The target is a HAD family hydrolase from Eubacteriales, possibly a single domain of the full protein.

Target sequence: MYKVAIFDLDGTLLNTLKDLADACNFALRSHGFSEHQIDEYKYFLGNGVYKLVERALPMDKKDGETVDKVLTEFKKYYEKHKSDFTKPYDGIEELLIALKETGIKTAVVSNKPHEFAVEIVERYFGKSFDIVFGKREGYLAKPDPTTVIETLNHFKCKKEEAVYIGDSDVDMFTGKNAGLFSIGVAWGFRGARELSAAGANKIVYTSEELLSEIIK

The starting design is a 92-residue minibinder: SYSEAEKKAIVDAKVALLEDLLARVDALVAKGVSPEEWAELYTELKKAIDLLTDLRKAKKRGSPRFPVILRQLEAATAEAARVVTDTERRNS

Predicted starting complex, target first:
């Protein structure tokens, strides 16, 4: 029934938690700052890498110069290590095959830096997606809907014919701001309570449930 | 409106409050909290920490939004403190 499915990346398609956490902890330690437990990064992620680093720094060390230094080190490490532990969530590869067989167009819209998003999607999913947009210079991060709207325009798709899929409040707000039906995936970083509180139109717990919602 | 000295005192007090809440959450996590409790604690802390960051930026830039962000931060820290205190009571 939907013509286009638009996906978040981190916490939705790929479990990137450990690689992102390791990169941030490496950058923090390199600059003399305390590291965090890996699971804490579930709550630092979602609003782009600048915000990730800002959140991870001590409250008295969040000045722009310090954030920039740590972010530079984060990006250097992550470039080399973004695939060390990253894996697709269960059933995602099968989901993408089924969507292609049904003729549903797919896109990624992520707050991950654009170059990293393109590279990692190619690595894990090849050419399964028709569009991949990460965070690009001159564009506001999600929940700003501009990149999602650009994606709809590319496919010449009405907002009623598209669905937005993500794992966090940022994703639910992005779908709302773009006028799309939003599906929250409970398997990701934030879980069903946050998705519900953020106004998810539907919450799913498996890739099979997600497929059923997209094609119904 | 707030003088520069008042803004500094306000920001310093909120930093101290959030540092206390962070330390208390770390102690709770070290004792072992349920995944649901963990999620609630960090969700409320994230909101408060982001607002404090915004408040510091508003102070530095001389933004007229400083009072609005302060009210938002006060609400967020009150909720974070409530969640932390309730979790401490359940796990005492």
């Amino acid at each position: 029934m939907y013509k286009v499915a638009i996906f978040d990346l981190d916490g939705t398609l790929l479990n990137t938690l450990k690689d992102l956490a390791d990169a941030c902890n490496f950058a923090l330690r390199s600059h003399g700052f305390s590291e965090h437990q890996i699971d804490e990064y579930k709550y630092f992620l979602g609003n782009g890498v600048y915000k990730l680093v800002e959140r991870a720094l001590p409250m008295d060390k969040k000045d722009g110069e310090t954030v920039d230094k740590v972010l530079t080190e984060f990006k250097k490490y992550y470039e080399k290590h973004k695939s060390d532990f990253t894996k697709p969530y269960d059933g995602i590869e099968e989901l993408l095959i089924a969507l292609k067989e049904t003729g549903i167009k797919t896109a990624v819209v992520s707050n991950k830096p654009h170059e990293f998003a393109v590279e990692i999607v190619e690595r894990y999913f090849g050419k399964s997606f028709d569009i991949v947009f990460g965070k690009r210079e001159g564009y506001l991060a999600k929940p700003d809907p501009t990149t999602v709207i650009e994606t709809l325009n590319h496919f010449k798709c009405k907002k009623e014919e598209a669905v937005y899929i993500g794992d966090s409040d940022v994703d639910m707000f992005t779908g709302k701001n773009a006028g799309l039906f939003s599906i929250g995936v409970a398997w990701g970083f934030r879980g069903a309570r946050e998705l519900s509180a953020a106004g998810a139109n539907k919450i799913v717990y498996t890739s099979e449930e997600l497929l059923s919602e997209i094609i119904k | 409106s707030y003088s520069e000295a008042e803004k500094k005192a306000i920001v310093d007090a909120k930093v101290a409050l959030l540092e206390d809440l962070l330390a208390r959450v770390d102690a709770l996590v070290a004792k072992g909290v349920s995944p649901e409790e963990w999620a609630e604690l960090y969700t409320e802390l994230k909101k408060a920490i982001d607002l404090l960051t915004d408040l510091r930026k508003a102070k530095k830039r001389g933004s007229p939004r400083f009072p609005v962000i302060l009210r938002q931060l006060e609400a967020a820290t009150a909720e974070a403190a409530r969640v932390v205190t309730d979790t401490e009571r359940r796990n005492s």

The site on the target includes the helical residues Asp39, Glu40, Tyr43, Phe44, Lys51, Glu54, Arg55 and Arg193, and a loop carrying Met59, Asp60 and Lys62. All structures and outcomes here are computed predictions, untested by experiment. Each mutant is made from and compared with the incumbent, the best design so far, and its substitutions carry forward only if it takes over.

## Mutant 1

Is the effect on affinity of methionine in place of Val29 and isoleucine in place of Ala39 positive, negative or null?

Result: Negative, by prediction. Binder Val29, on helix 1, has no lasting contact, while Ala39, on helix 2, grazes target Tyr43. The mutant cannot be placed reliably, and neither substitution can be blamed alone.

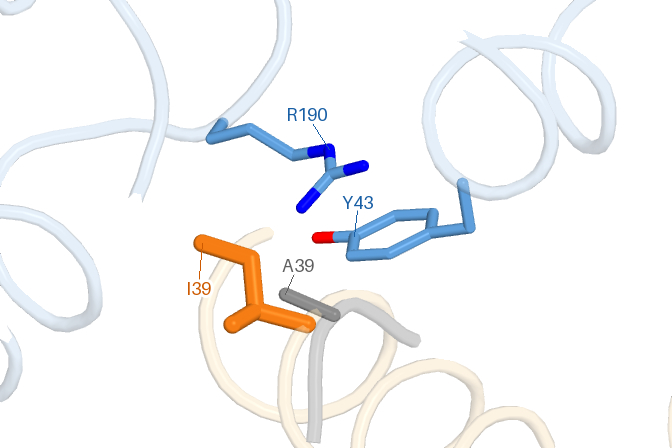
Isoleucine in place of Ala39 with target Tyr43 and Arg190; close-ups show old side chains gray, new ones orange and target residues blue. These views use one predicted model apiece and draw its polar contacts as dashes; the description keeps to bonds found in a majority of the models.

## Mutant 2

Does glutamine in place of Val15, with methionine in place of Trp38, damage binding?

Result: It doesn't; predicted binding improves, and this becomes the incumbent. On helix 1, Gln15 rests against target Met59, which valine only brushes, and binder Ile49 also gains contact there. On helix 2, Met38 gives up tryptophan's packing against target Asp39, Glu40 and Tyr43, just grazing Asp39. Either substitution could explain the gain.

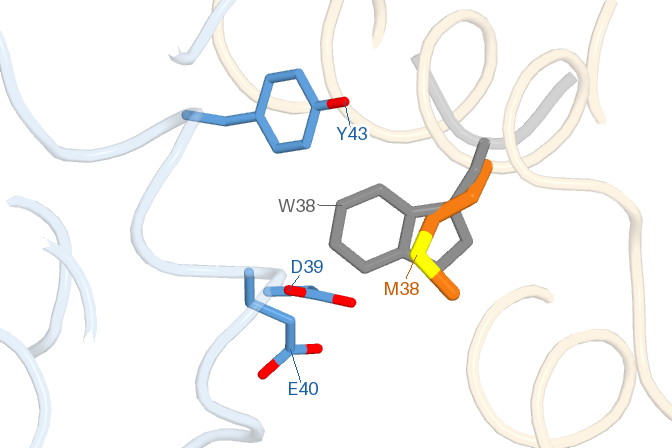
Methionine in place of Trp38, with target Asp39, Glu40 and Tyr43.

## Mutant 3

Does the mutant with histidine in place of Asp26 outperform the incumbent?

Result: No; it is predicted to underperform badly. Asp26, on helix 1, lies near the similarly negative target Glu40, yet removing that apparent repulsion leaves no dependable complex. The contacts do not explain why.

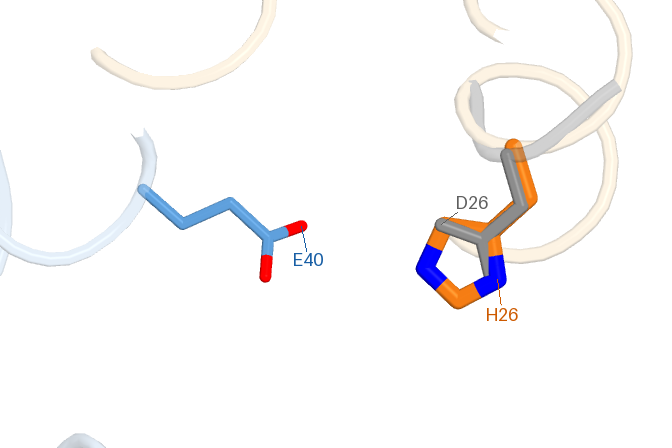
Histidine in place of Asp26, overlaid on the incumbent's pose, with target Glu40.

## Mutant 4

Is tryptophan in place of Leu18, with valine in place of Glu19, expected to increase affinity?

Result: No; a large decrease is expected. Both original helix 1 residues nestle against target Met59, and the mutant's placement is uncertain. A bulky ring and a short branched side chain may fit poorly around that methionine.

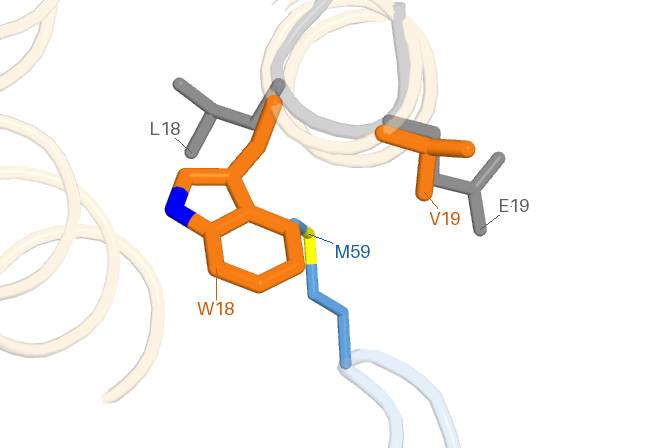
Tryptophan in place of Leu18 and valine in place of Glu19, overlaid on the incumbent's pose, with target Met59.

## Mutant 5

Does tyrosine in place of Met38 help, hurt or make no difference?

Result: It hurts predicted binding severely. Methionine only skims target Asp39, and tyrosine yields no convincing complex. A rigid aromatic ring may suit this spot less than a flexible chain.

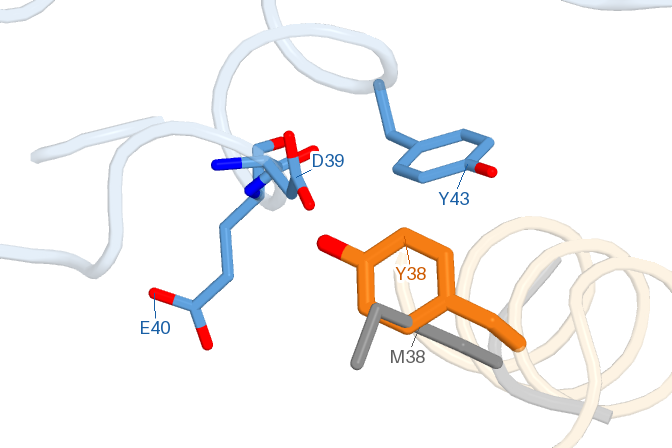
Tyrosine in place of Met38, overlaid on the incumbent's pose, with target Asp39, Glu40 and Tyr43.

## Mutant 6

Should we expect arginine in place of Thr53 to boost binding?

Result: No, expect a steep decline. Thr53, on helix 2, sits against target Glu54 and Lys62. The mutant has no clear docking position, perhaps because arginine is too long or brings positive charge near that lysine.

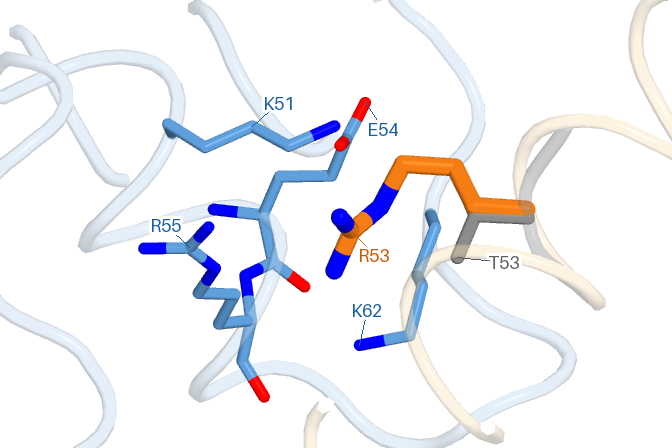
Arginine in place of Thr53, overlaid on the incumbent's pose, with target Lys51, Glu54, Arg55 and Lys62.

## Mutant 7

Is the effect on affinity of glutamine in place of Lys46 positive, negative or null?

Result: Strongly negative, as modelled. Lys46, on helix 2, leans on target Tyr43 and Arg55, despite the positive charges of target Arg55 and Arg190. Glutamine gives no trustworthy arrangement, suggesting that packing here matters more than relieving repulsion.

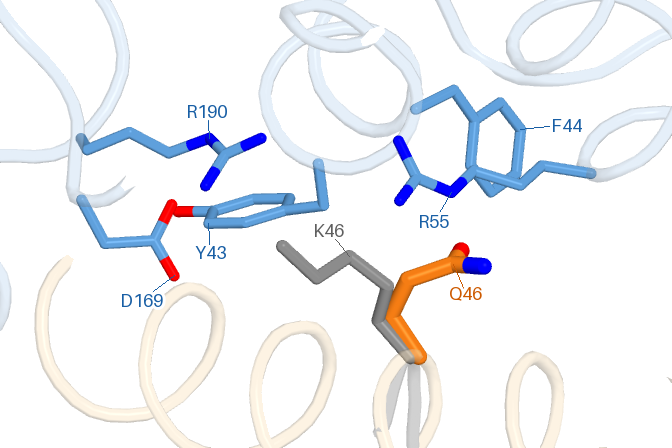
Glutamine in place of Lys46, overlaid on the incumbent's pose, with target Tyr43, Phe44, Arg55 and Arg190.

## Mutant 8

Does asparagine in place of Asp54 damage binding?

Result: It does; predicted binding suffers greatly. Asp54, on helix 2, has no persistent target partner, so contacts do not explain why its neutral counterpart leaves the complex uncertain.

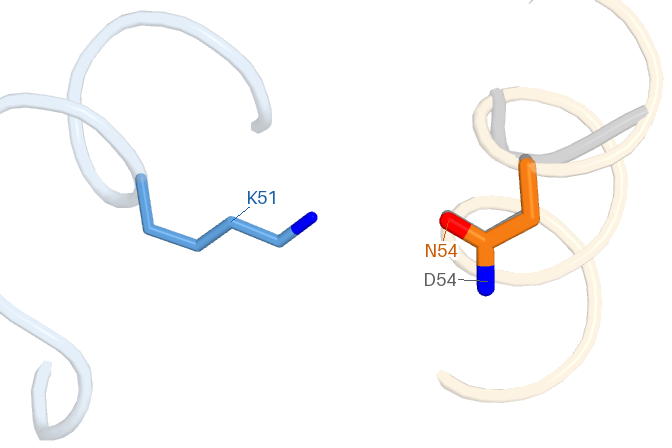
Asparagine in place of Asp54, overlaid on the incumbent's pose, with target Lys51.

## Mutant 9

Does the mutant with methionine in place of Ala39 and glutamine in place of Asp50 outperform the incumbent?

Result: No; its computed binding is far poorer, with no reliable placement. On the incumbent's helix 2, Ala39 presses against target Tyr43 and Asp50 forms a salt bridge with target Arg55. Crowding, the lost charge pair or both could be responsible.

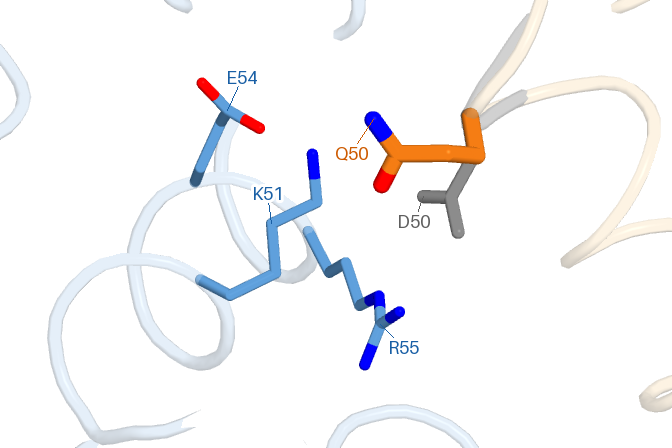
Glutamine in place of Asp50, overlaid on the incumbent's pose, with target Lys51, Glu54 and Arg55.

## Mutant 10

Is glutamine in place of binder Glu40, with alanine in place of Lys57, expected to increase affinity?

Result: No; a sharp decrease is expected. On helix 2, binder Glu40 brushes target Arg193, while Lys57 pairs with target Glu54 near the like-charged target Lys51. The mutant's docking is doubtful; losing that salt bridge may matter, but neither substitution is tested alone.

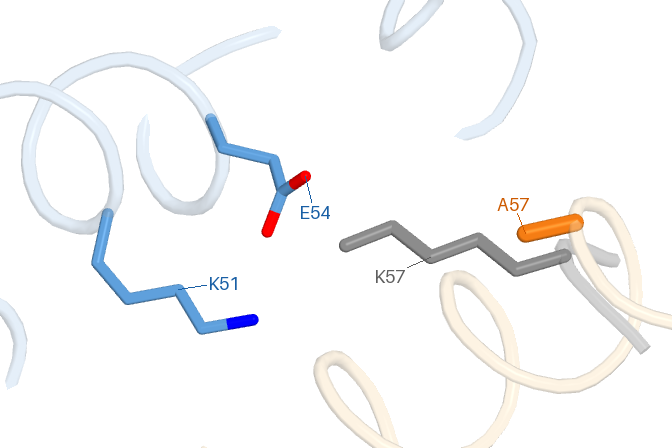
Alanine in place of Lys57, with target Lys51 and Glu54.

## Mutant 11

Does threonine in place of Val29 help, hurt or make no difference?

Result: It is predicted to be about neutral, so the incumbent stays. Valine lightly touches target Gln37, and the similarly shaped threonine holds no steady contact, suggesting that this touch contributes little.

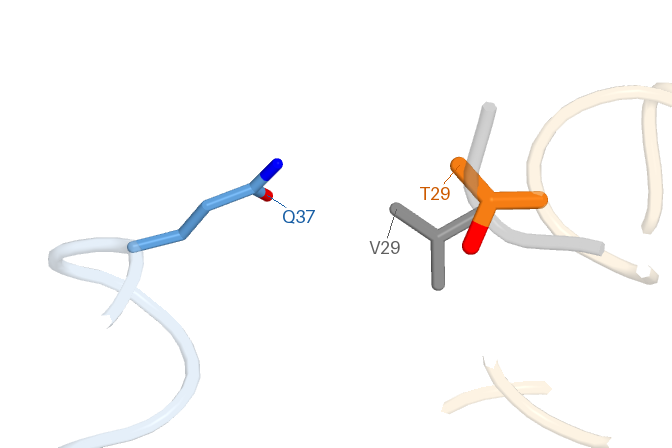
Threonine in place of Val29, with target Gln37.

## Mutant 12

Should we expect valine in place of Leu18, with isoleucine in place of Glu19, to boost binding?

Result: No, expect a large decline. Both original residues contact target Met59, and the mutant finds no credible fit. Side chains that branch next to the backbone may disturb this packing or weaken helix 1.

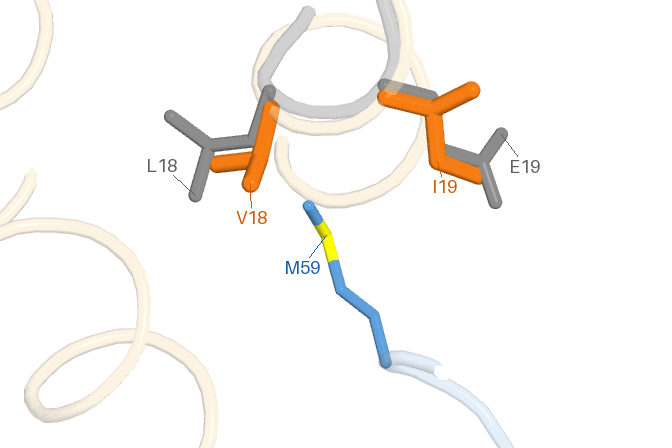
Valine in place of Leu18 and isoleucine in place of Glu19, overlaid on the incumbent's pose, with target Met59.

## Mutant 13

Is the effect on affinity of glutamine in place of Met38 positive, negative or null?

Result: Strongly positive in the prediction, making this the incumbent. Methionine grazes target Asp39; glutamine grazes both it and target Tyr43, while binder Tyr42 loses its hydrogen bond to target Glu40. These contacts hardly explain the gain, though a flexible polar chain may suit this acidic patch.

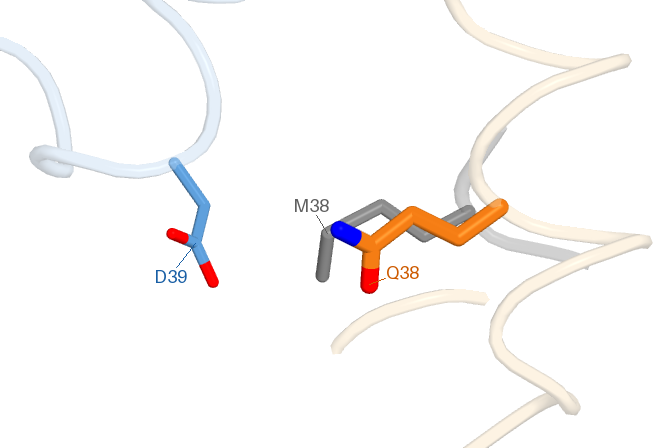
Glutamine in place of Met38, with target Asp39.

## Mutant 14

Does serine in place of Ala39 damage binding?

Result: It does; modelled binding suffers heavily. Alanine lies against target Tyr43, whereas serine leaves the binder's position unresolved. Alanine may be favored for being small, nonpolar and helix-forming, consistent with the losses in both double mutants that enlarge it.

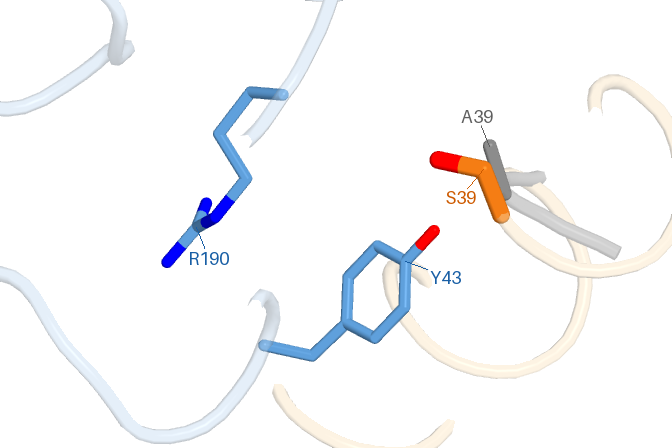
Serine in place of Ala39, overlaid on the incumbent's pose, with target Tyr43 and Arg190.

## Mutant 15

Does the mutant with tyrosine in place of Lys46 outperform the incumbent?

Result: Yes, by a wide predicted margin, and it takes over. Lysine contacts target Tyr43 and Arg55 amid like charges. Tyrosine lies against target Tyr43 and Phe44 and hydrogen-bonds to target Glu40, although binder Ala39 loses its packing. Unlike glutamine, it appears to relieve repulsion while supplying a broad packing surface.

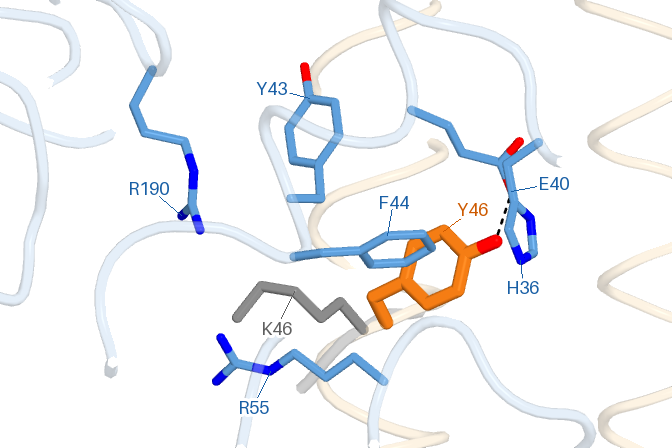
Tyrosine in place of Lys46, with target Glu40, Tyr43, Phe44 and Arg55.

## Mutant 16

Is leucine in place of Ile49, with glycine in place of Lys57, expected to increase affinity?

Result: No; a decrease is expected. Leucine, on helix 2, preserves isoleucine's contact with target Met59, but glycine forfeits the salt bridge to target Glu54 and may loosen the helix. Glycine is the likelier cause, though the two are not separated.

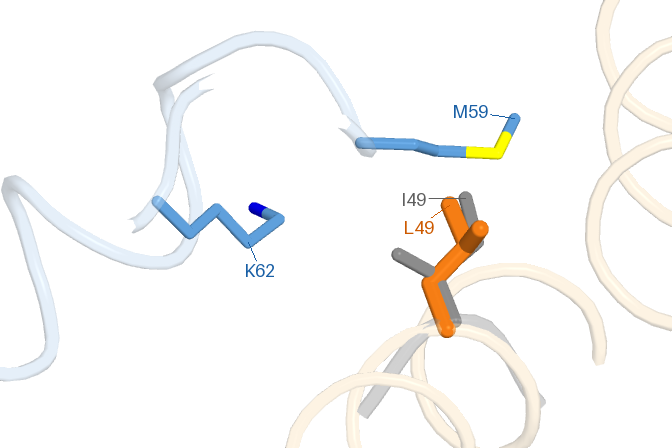
Leucine in place of Ile49, with target Met59 and Lys62.

## The design and its interface

The best design is mutant 15, predicted to bind far better than the start. It carries glutamine in place of Val15, glutamine in place of Trp38 and tyrosine in place of Lys46.

Final sequence: SYSEAEKKAIVDAKQALLEDLLARVDALVAKGVSPEEQAELYTELYKAIDLLTDLRKAKKRGSPRFPVILRQLEAATAEAARVVTDTERRNS

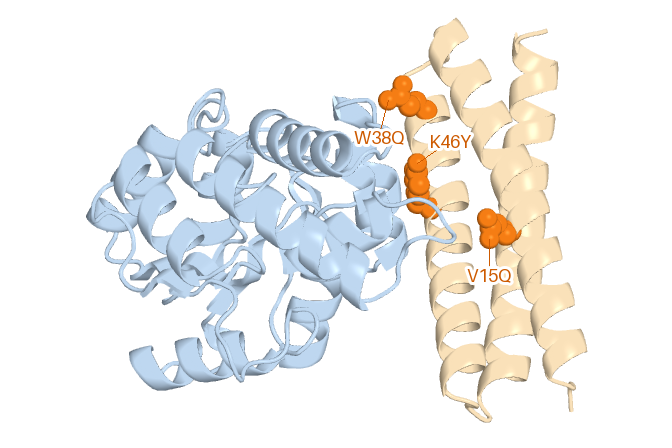
The final complex, with the target pale blue, the binder pale orange and side chains that differ from the start as orange spheres.

The predictions favor a binder that surrounds target Met59 with nonpolar Leu18, Leu22, Ile49 and Leu52 and the long side chains of Gln15 and Glu19. They favor tyrosines at binder positions 42 and 46 against target Tyr43, the latter also reaching target Phe44 and Glu40, and a flexible polar residue at 38. Binder Asp50 and Lys57 supply opposite charges for target Arg55 and Glu54, with compact Thr53 between them.

The predictions argue against aromatics at binder position 38, serine at 39, glutamine at 46 and arginine at 53. Less conclusively, since the evidence comes from double mutants, they disfavor enlarging Ala39, reshaping Leu18 and Glu19, or removing either salt bridge. They also favor keeping binder Asp26 and Asp54, even though neither shows a helpful contact.